# Minibinder design against an Anaerofustis SIS domain protein

The binder covers a broad surface of an SIS domain protein from Anaerofustis. Strands with nonpolar side chains and accessible backbone groups run through the middle of this surface, bordered by helices with hydrophobic patches and by loops carrying charged residues. The binder is an 86-residue helical miniprotein that meets the site mainly through helices 1 and 3.

Target sequence: MVKNMNNKEVLKEMLNREVNAVNNLSKVLDFDKIDKAVEKIANCKGNVIFAGCGSSSTAAFRAANIYNFLYIPSVAINVMNALHGEYGMIREGDIFIPISKSGNTEELVQSIPIAKKLGAYIIGLTENDNSYIAENSHIAITFNSLKELDDKDMVATSSTTCSSIILDIIGGAVMKKNNITDKDFKLIHPNGAVGQMLKD

Starting binder sequence: GREARERLREFVERRLAGVVFFVAAFFDNFRDLPEPRTSDGRAARLERFLEQLEAGEALGDAFAEFVEHLRQQARHVLALHRFLKS

The predicted pose of the binder on its target:
């Protein structure tokens, strides 16, 4: 049924679909669960460990980089690597954040019982309320990114954007809860005092 | 001032420990080494890791994307550690 859209009309349609997916987050997110995740991360004495596979690992790496600049000690892993490591990568008091659209990524499913046994708190991020991750996380943050931008709903565009925004909101709220100031950012930001010392 | 510097110190101490721990989990040359007990010891461990990566001597099963992530984290936390000591 797609007929005669010029290139500018296609661009506006793609933008509108992304905007709609992001707007929908305000309707589908359980902000009581988000607040609990913020509280847990703000009080974390260990590391926040983001884990994903494929495009979800990209969201994981992005989140870890941002969180470190927000004074939240964080690392990201591709879950394929995690299963080759022994139990030694997770310590008691860590928070483990598996990111999976389906919520049933086999490697993450295998990792969750191990992480729990090692004393990590699990905050799952998924689009599937009925998934293993949704049912076996201490906090399950579930959402709906609507449809991906491609015609077959297969390429992680909207879903990765939405998971990244959710992680940004949580990090931002933790930053506020911890009273992180502009002076704190100047110390840790690459272009501030630390950035100057790195270039020397 | 003092509050910001103390917050940075606490962050750096936790991040050094975390990065060292992940290096030990994924890289053979570091897996069986005793865990450093001080921030200076952890920093020294990460300096050795970066040197071995540059020389092509760090051995592990990690994907290149994850190795680059750890390299960037090690470089950043080491810079913060040096700043705190200055």
């Amino acid at each position: 049924m797609v007929k005669n859209m010029n290139n500018k009309e296609v661009l506006k349609e793609m933008l509108n679909r992304e905007v709609n997916a992001v707007n929908n987050l305000s309707k589908v997110l359980d902000f009581d669960k988000i607040d609990k995740a913020v509280e847990k991360i703000a009080n974390c004495k260990g590391n926040v460990i983001f884990a994903g596979c494929g495009s979800s690992s990209t969201a994981a790496f992005r989140a870890a980089n941002i969180y470190n600049f927000l004074y939240i000690p964080s690392v990201a892993i591709n879950v394929m690597n995690a299963l080759h490591g022994e139990y030694g990568m997770i310590r008691e008091g860590d928070i483990f954040i598996p990111i999976s659209k389906s919520g049933n990524t086999e490697e993450l499913v295998q990792s969750i019982p191990i992480a729990k046994k090692l004393g990590a708190y699990i905050i799952g991020l998924t689009e599937n309320d009925n998934s293993y991750i949704a049912e076996n996380s201490h906090i399950a943050i579930t959402f709906n990114s609507l449809k991906e931008l491609d015609d077959k709903d297969m390429v992680a565009t909207s879903s990765t954007t939405c998971s990244s925004i959710i992680l940004d909101i949580i990090g931002g709220a933790v930053m506020k809860k911890n009273n992180i100031t502009d002076k704190d950012f100047k110390l840790i930001h690459p272009n501030g005092a630390v950035g100057q010392m790195l270039k020397d | 001032g003092r509050e910001a510097r103390e917050r940075l110190r606490e962050f750096v101490e936790r991040r050094l420990a975390g990065v060292v721990f992940f290096v030990a989990a994924f890289f053979d040359n570091f897996r069986d080494l005793p865990e450093p007990r001080t921030s200076d010891g952890r920093a020294a461990r990460l300096e050795r890791f970066l040197e071995q990566l540059e020389a092509g001597e760090a051995l592990g099963d990690a994907f290149a994307e994850f190795v680059e992530h750890l390299r960037q984290q090690a470089r950043h936390v080491l810079a913060l550690h040096r700043f705190l000591k200055s």

All structures here are modeled, and the effects on binding are computed estimates that no experiment has tested. Each variant is built on and compared with the working design, meaning the best design up to that point. Substitutions always refer to the binder.

## 1. R7G/R14H

The predicted effect of R7G/R14H, both in helix 1, is negative. In the starting binder, R7 forms a salt bridge with target D184, while R14 hydrogen-bonds to the backbone of target C44, K45 and G46. The variant cannot be placed reliably on the target. Glycine has no side chain and histidine lacks arginine's reach, so either could be responsible.

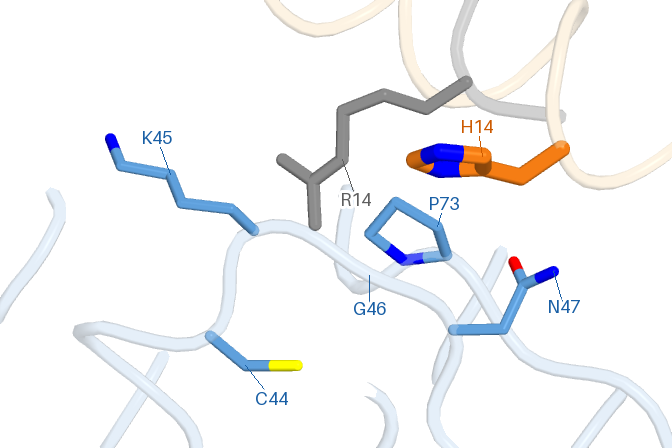
R14H beside target C44, K45, G46 and P73, with the old side chain in gray, the new one in orange and target residues in blue. The close-ups each come from a single predicted structure, whose polar contacts are dashed; the text counts only contacts that most of the models share.

## 2. G18Q/E65Y

G18Q/E65Y is predicted to destabilize the complex. Binder G18 in helix 1 only grazes target N47, and binder E65 in helix 3 rests against target F61. Both substitutions add bulk, which might crowd the interface, but the modeled arrangement is too uncertain to show this.

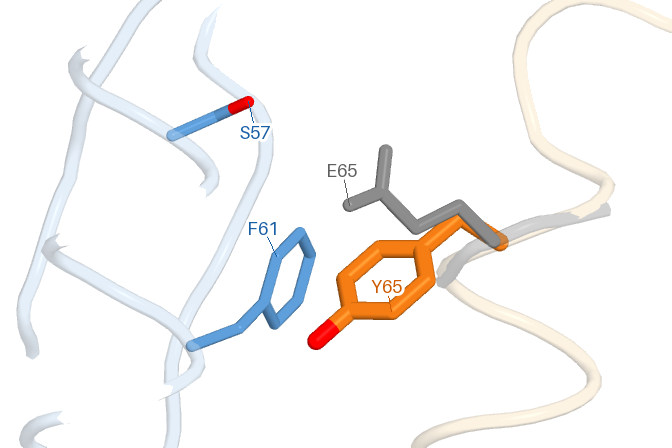
E65Y near target S57 and F61, with the variant overlaid on the working design's pose.

## 3. A79G

A79G is predicted to be tolerated, with no gain. The helix 3 alanine touches target L198, whereas glycine only skims target V194, M197 and L198. Its methyl group seems to contribute little, and the starting sequence remains the working design.

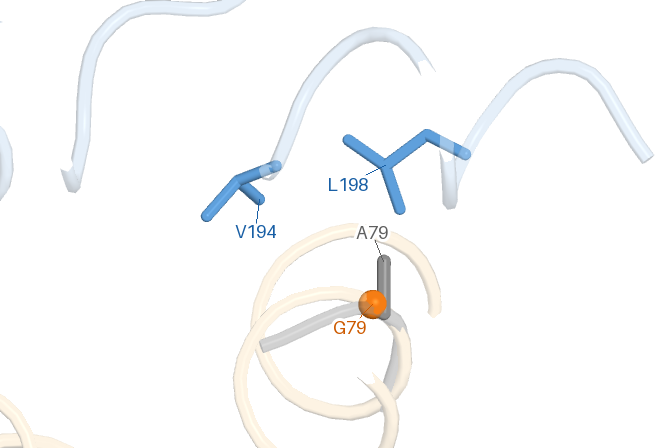
A79G with target V194 and L198.

## 4. R7Y/F83I

Combining R7Y and F83I is predicted to be damaging. Tyrosine cannot reproduce the salt bridge from binder R7 to target D184. Isoleucine is shorter than binder F83, which lies across target L187, A193, V194 and M197 near the end of helix 3. With no dependable model of the variant, lost charge pairing and poorer packing are both plausible causes.

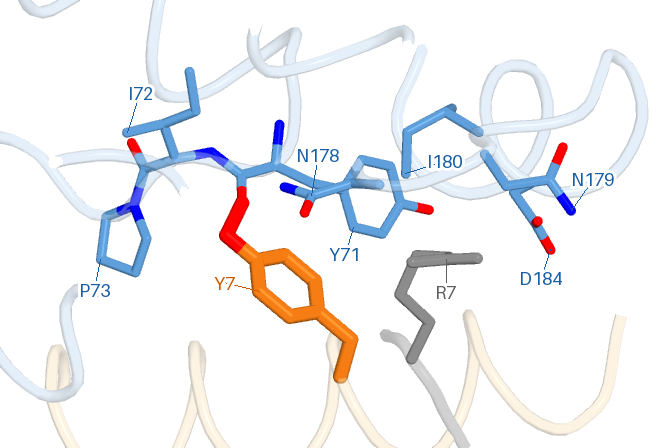
R7Y among target Y71, N178, I180 and D184.

## 5. R14Q

On its own, R14Q has a negative predicted effect. The arginine lies along target K45 and P73 and hydrogen-bonds to the backbone of the target's C44–G46 loop. Glutamine is shorter and uncharged, and may put a polar group where arginine offers its hydrocarbon stem. This is an inference, as the variant's placement is unresolved.

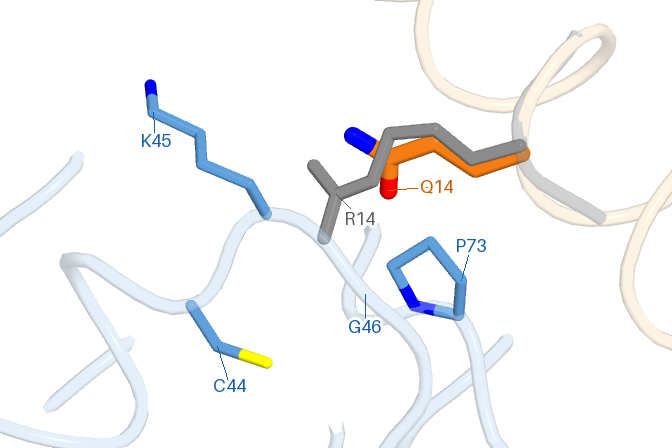
R14Q superimposed on the working design's pose, near target C44, K45, G46 and P73.

## 6. H69R

The helix 3 substitution H69R is predicted to destabilize the complex. Binder H69 sits against target F61 and hydrogen-bonds to the strand backbone at target A76. A compact polar ring can do both at once, and a long, flexible arginine probably fits less well, although no reliable geometry emerges for it.

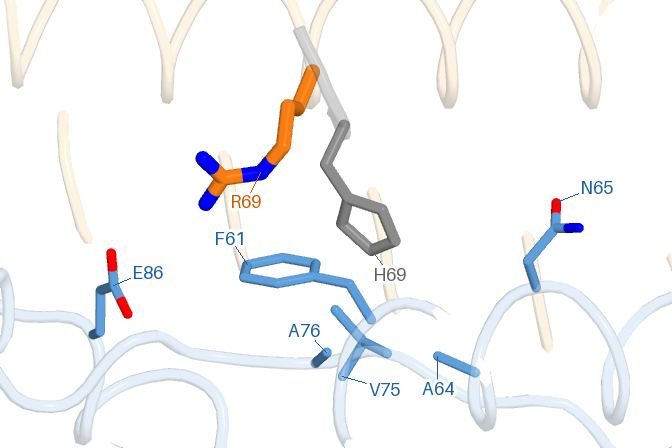
H69R with target F61, A64, V75 and A76.

## 7. A4Y

For A4Y, the predicted effect is neutral. Near the start of helix 1, alanine contacts target K183, and tyrosine extends that contact to target D184. Covering more of this charged rim apparently offers little, and the substitution is not kept.

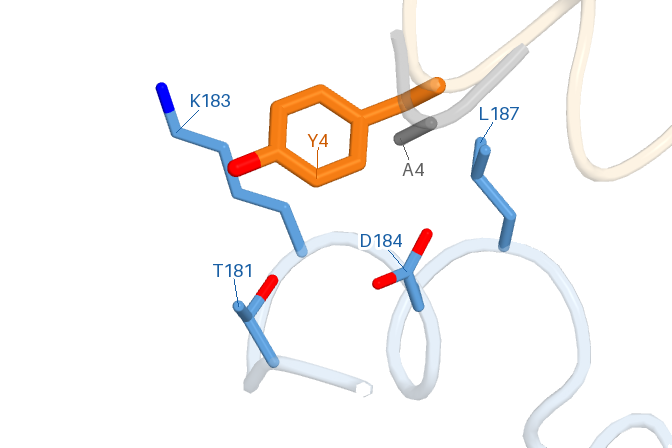
A4Y beside target T181, K183, D184 and L187.

## 8. F26N

F26N is predicted to stabilize the complex. The helix 1 phenylalanine lies against target N81 and M89, while asparagine contacts target E86 instead. A small amide may suit this partly polar stretch better than a bulky ring, though it makes no modeled hydrogen bond to the target. F26N enters the working design.

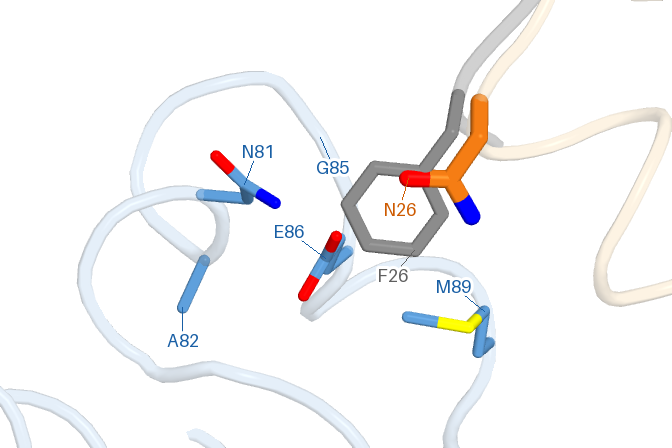
F26N with target N81, G85, E86 and M89.

## 9. L8R/F63A

The pair L8R/F63A is predicted to be tolerated. Binder L8 touches target Y71 and L187; arginine keeps the latter contact and adds a salt bridge to target D184. Meanwhile, neighboring binder R7 loses some of its contacts, and alanine at binder loop position 63 hardly reaches target N81, which phenylalanine touches. Gains and losses may cancel, and neither substitution is retained.

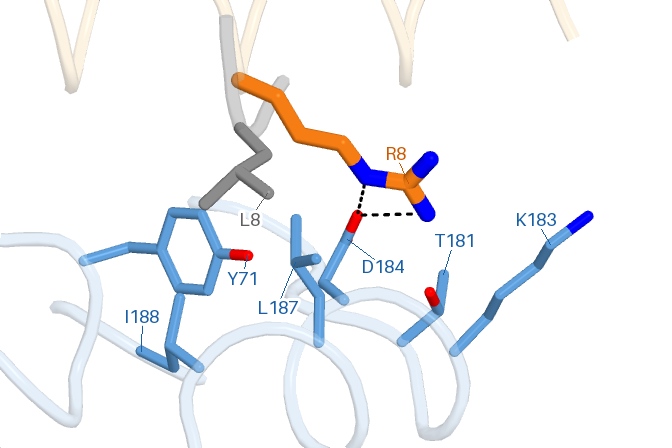
L8R among target Y71, D184, L187 and I188.

## 10. G1Q

G1Q leaves predicted binding essentially unchanged. Glutamine hydrogen-bonds to target K183, which glycine only brushes. A bond at the binder's presumably mobile N-terminus must compete with water and may be worth little. The working design keeps G1.

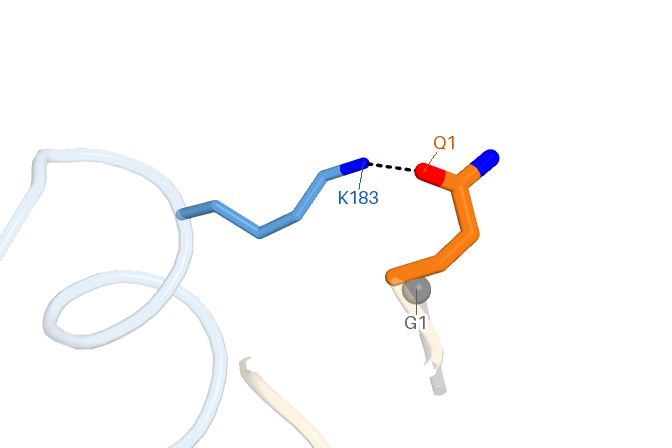
G1Q next to target K183.

## 11. L8F/N26H

L8F/N26H is predicted to be damaging. It enlarges both the leucine that meets target Y71 and L187 and the asparagine that meets target E86. Either ring could be hard to accommodate, but the variant has no trustworthy bound model, and the two effects cannot be separated.

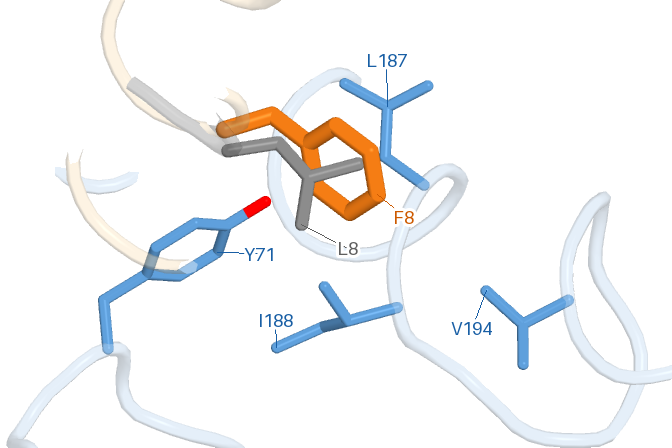
L8F with target Y71, L187, I188 and V194.

## 12. R14D

The predicted effect of R14D is strongly negative. In the working design, R14 hydrogen-bonds to the backbone of target C44 and G46. Aspartate cannot donate such bonds, offers little hydrocarbon to target P73 and would bring negative charge toward backbone carbonyls. That could explain a larger penalty than glutamine's, although the variant's binding geometry is uncertain.

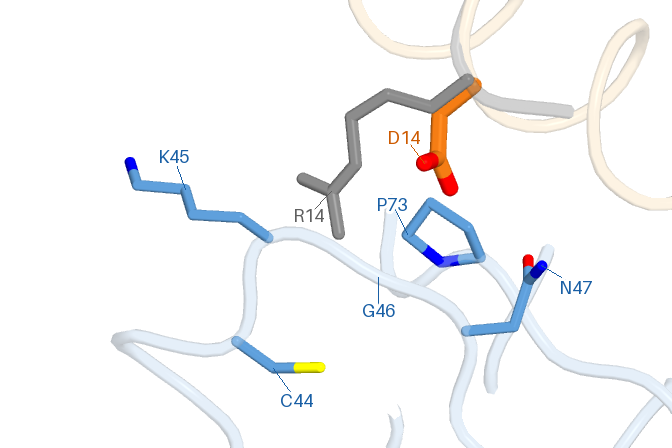
R14D overlaid on the working design's pose, beside target C44, K45, G46 and P73.

## 13. F11H/F63P

Together, F11H and F63P are predicted to be advantageous. Histidine keeps the phenylalanine's contacts with target N68, Y71, P73 and I188, while proline shifts the binder loop's contact from target N81 to N78. Hydrogen bonds also appear from binder R14 to target N47 and from binder Q73 to target N68. Proline may steady the approach to helix 3, or histidine may better match its partly polar surroundings. Neither is tested alone, and both are carried forward.

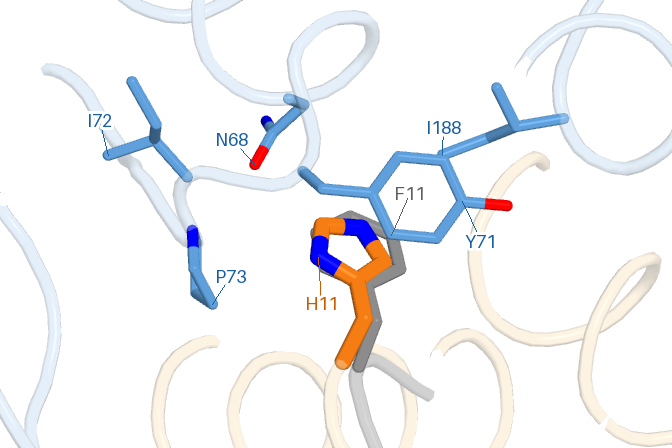
F11H among target N68, Y71, P73 and I188.

## 14. A25N/H69E

A25N/H69E is predicted to destabilize the complex severely. Asparagine keeps alanine's contact with target G88 but loses target M89. Glutamate touches target F61 and V75 but lacks histidine's hydrogen bond to the target A76 backbone. Taken with H69R, this suggests that histidine suits the position, though A25N may share the blame.

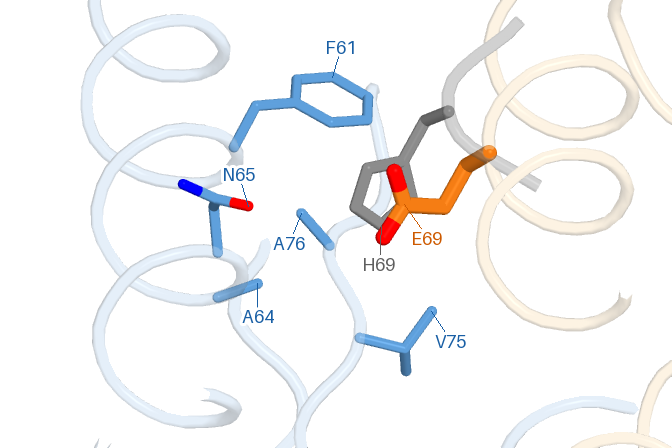
H69E with target F61, A64, V75 and A76.

## 15. F21W/E65N

F21W/E65N has a large negative predicted effect. Binder F21 in helix 1 lies along target G88, M89, I90 and R91, and binder E65 meets target F61. Tryptophan might be too broad for that loop, and asparagine shortens and neutralizes position 65. The modeled complex is too doubtful to distinguish these explanations.

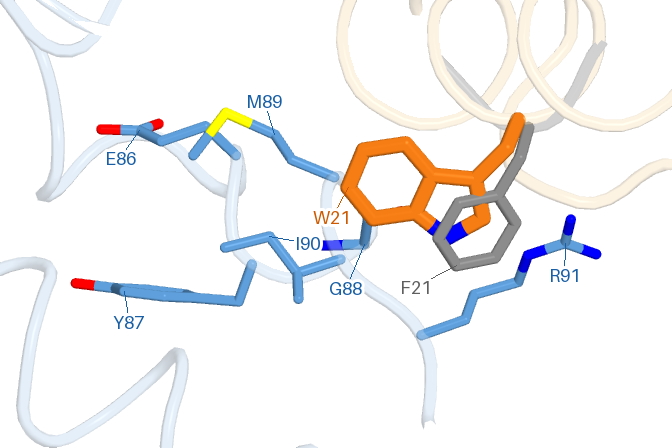
F21W placed on the working design's pose, near target G88, M89, I90 and R91.

## 16. F21R/F66Q

F21R/F66Q is predicted to stabilize the complex greatly. Like the phenylalanine it replaces, binder R21 lies against target M89 and R91. It adds a hydrogen bond to the target M89 backbone and a salt bridge to target D94, which may offset the nearby positive charge of target R91.

In helix 3, binder F66 simply rests on target I77 and N78, whereas Q66 touches target F61 and I77 and hydrogen-bonds to the backbone of target A76 and N78. Binder E65 also gains hydrogen bonds to target S57 and N78. Both new side chains appear to satisfy polar groups that phenylalanine cannot, though their separate shares are unknown. Both join the working design.

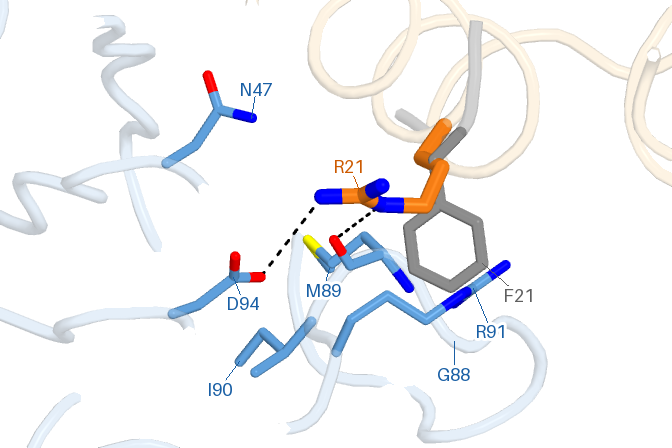
F21R with target G88, M89, R91 and D94.

## 17. R14L/L70M

R14L/L70M is predicted to be tolerated, without improvement. Leucine loses arginine's hydrogen bonds to the target's C44–G46 loop, yet preserves the packing against target K45 and P73 and the backbone bond to target N47. In helix 3, methionine makes fuller contact with target V75 than binder L70 does. Nonpolar packing may therefore be much of what position 14 needs, although M70 or the substitutions already adopted could mask a loss. The pair is not kept.

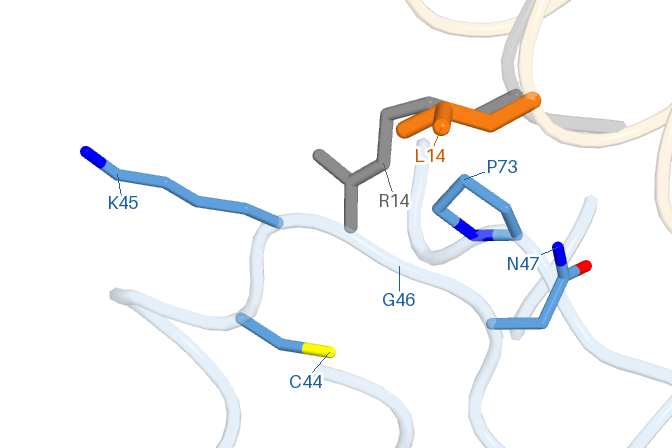
R14L beside target K45, G46, N47 and P73.

## 18. H11F/Q66Y

The predicted effect of H11F/Q66Y is negative. Phenylalanine packs much as binder H11 does but loses the hydrogen bond that histidine now makes to the target N68 backbone. Tyrosine bonds to the backbone of target G52 in place of target A76 and N78. Bonds from binder R15 to target N68 and from binder E65 to target S57 also disappear. A weaker polar network is a likely cause, with neither substitution singled out.

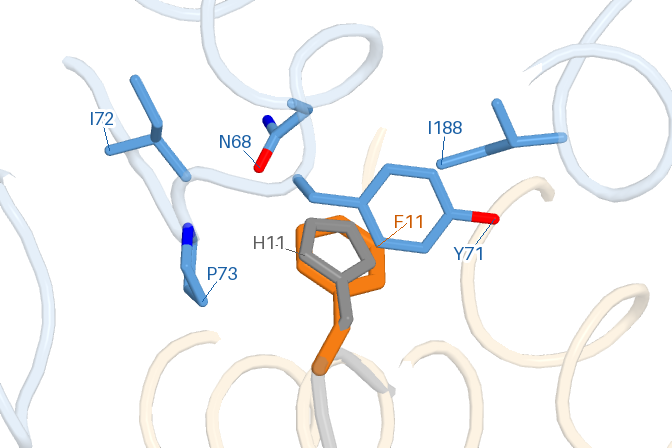
H11F among target N68, Y71, I72, P73 and I188.

## The final design and what the target favors

The best design overall is variant 16, which carries F11H/F21R/F26N/F63P/F66Q. Its predicted binding is far better than that of the start, and its interface is modeled with confidence.

Final binder sequence: GREARERLREHVERRLAGVVRFVAANFDNFRDLPEPRTSDGRAARLERFLEQLEAGEALGDAPAEQVEHLRQQARHVLALHRFLKS

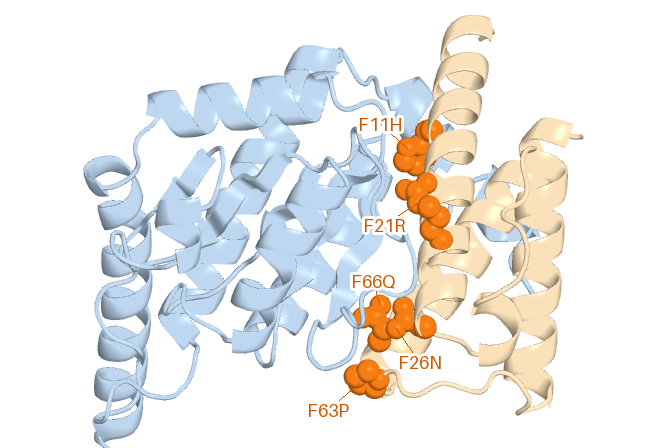
The whole final complex, with the target in pale blue, the binder in pale orange and side chains that differ from the start as orange spheres.

The predictions favor a binder that combines packing with hydrogen bonds to the target's accessible backbone. On helix 3, that means glutamine at 66 and histidine at 69 facing the target's A76–N78 strand, supported by glutamate at 65. On helix 1, the favored design has histidine at 11 and arginines at 7 and 21, which pair with target D184 and D94. Binder position 14 suits a side chain with a substantial aliphatic portion: arginine, or leucine when accompanied by L70M. Asparagine is preferred to phenylalanine at 26, and proline fits at 63. Many of these preferences rest on paired substitutions.

Hydrophobic contacts remain where the target is nonpolar. Binder F22 covers target I49, V75, I77 and M89, while binder L8, L80 and F83 cover the patch around target L187, I188 and V194, though none of these binder residues is varied alone.

The predictions argue against glutamine and especially aspartate at binder position 14, against arginine at 69 and, less directly, against glutamate at 69, loss of R7 and large aromatic rings at 21 and 66. Extra contacts at the binder's N-terminal edge bring no expected gain.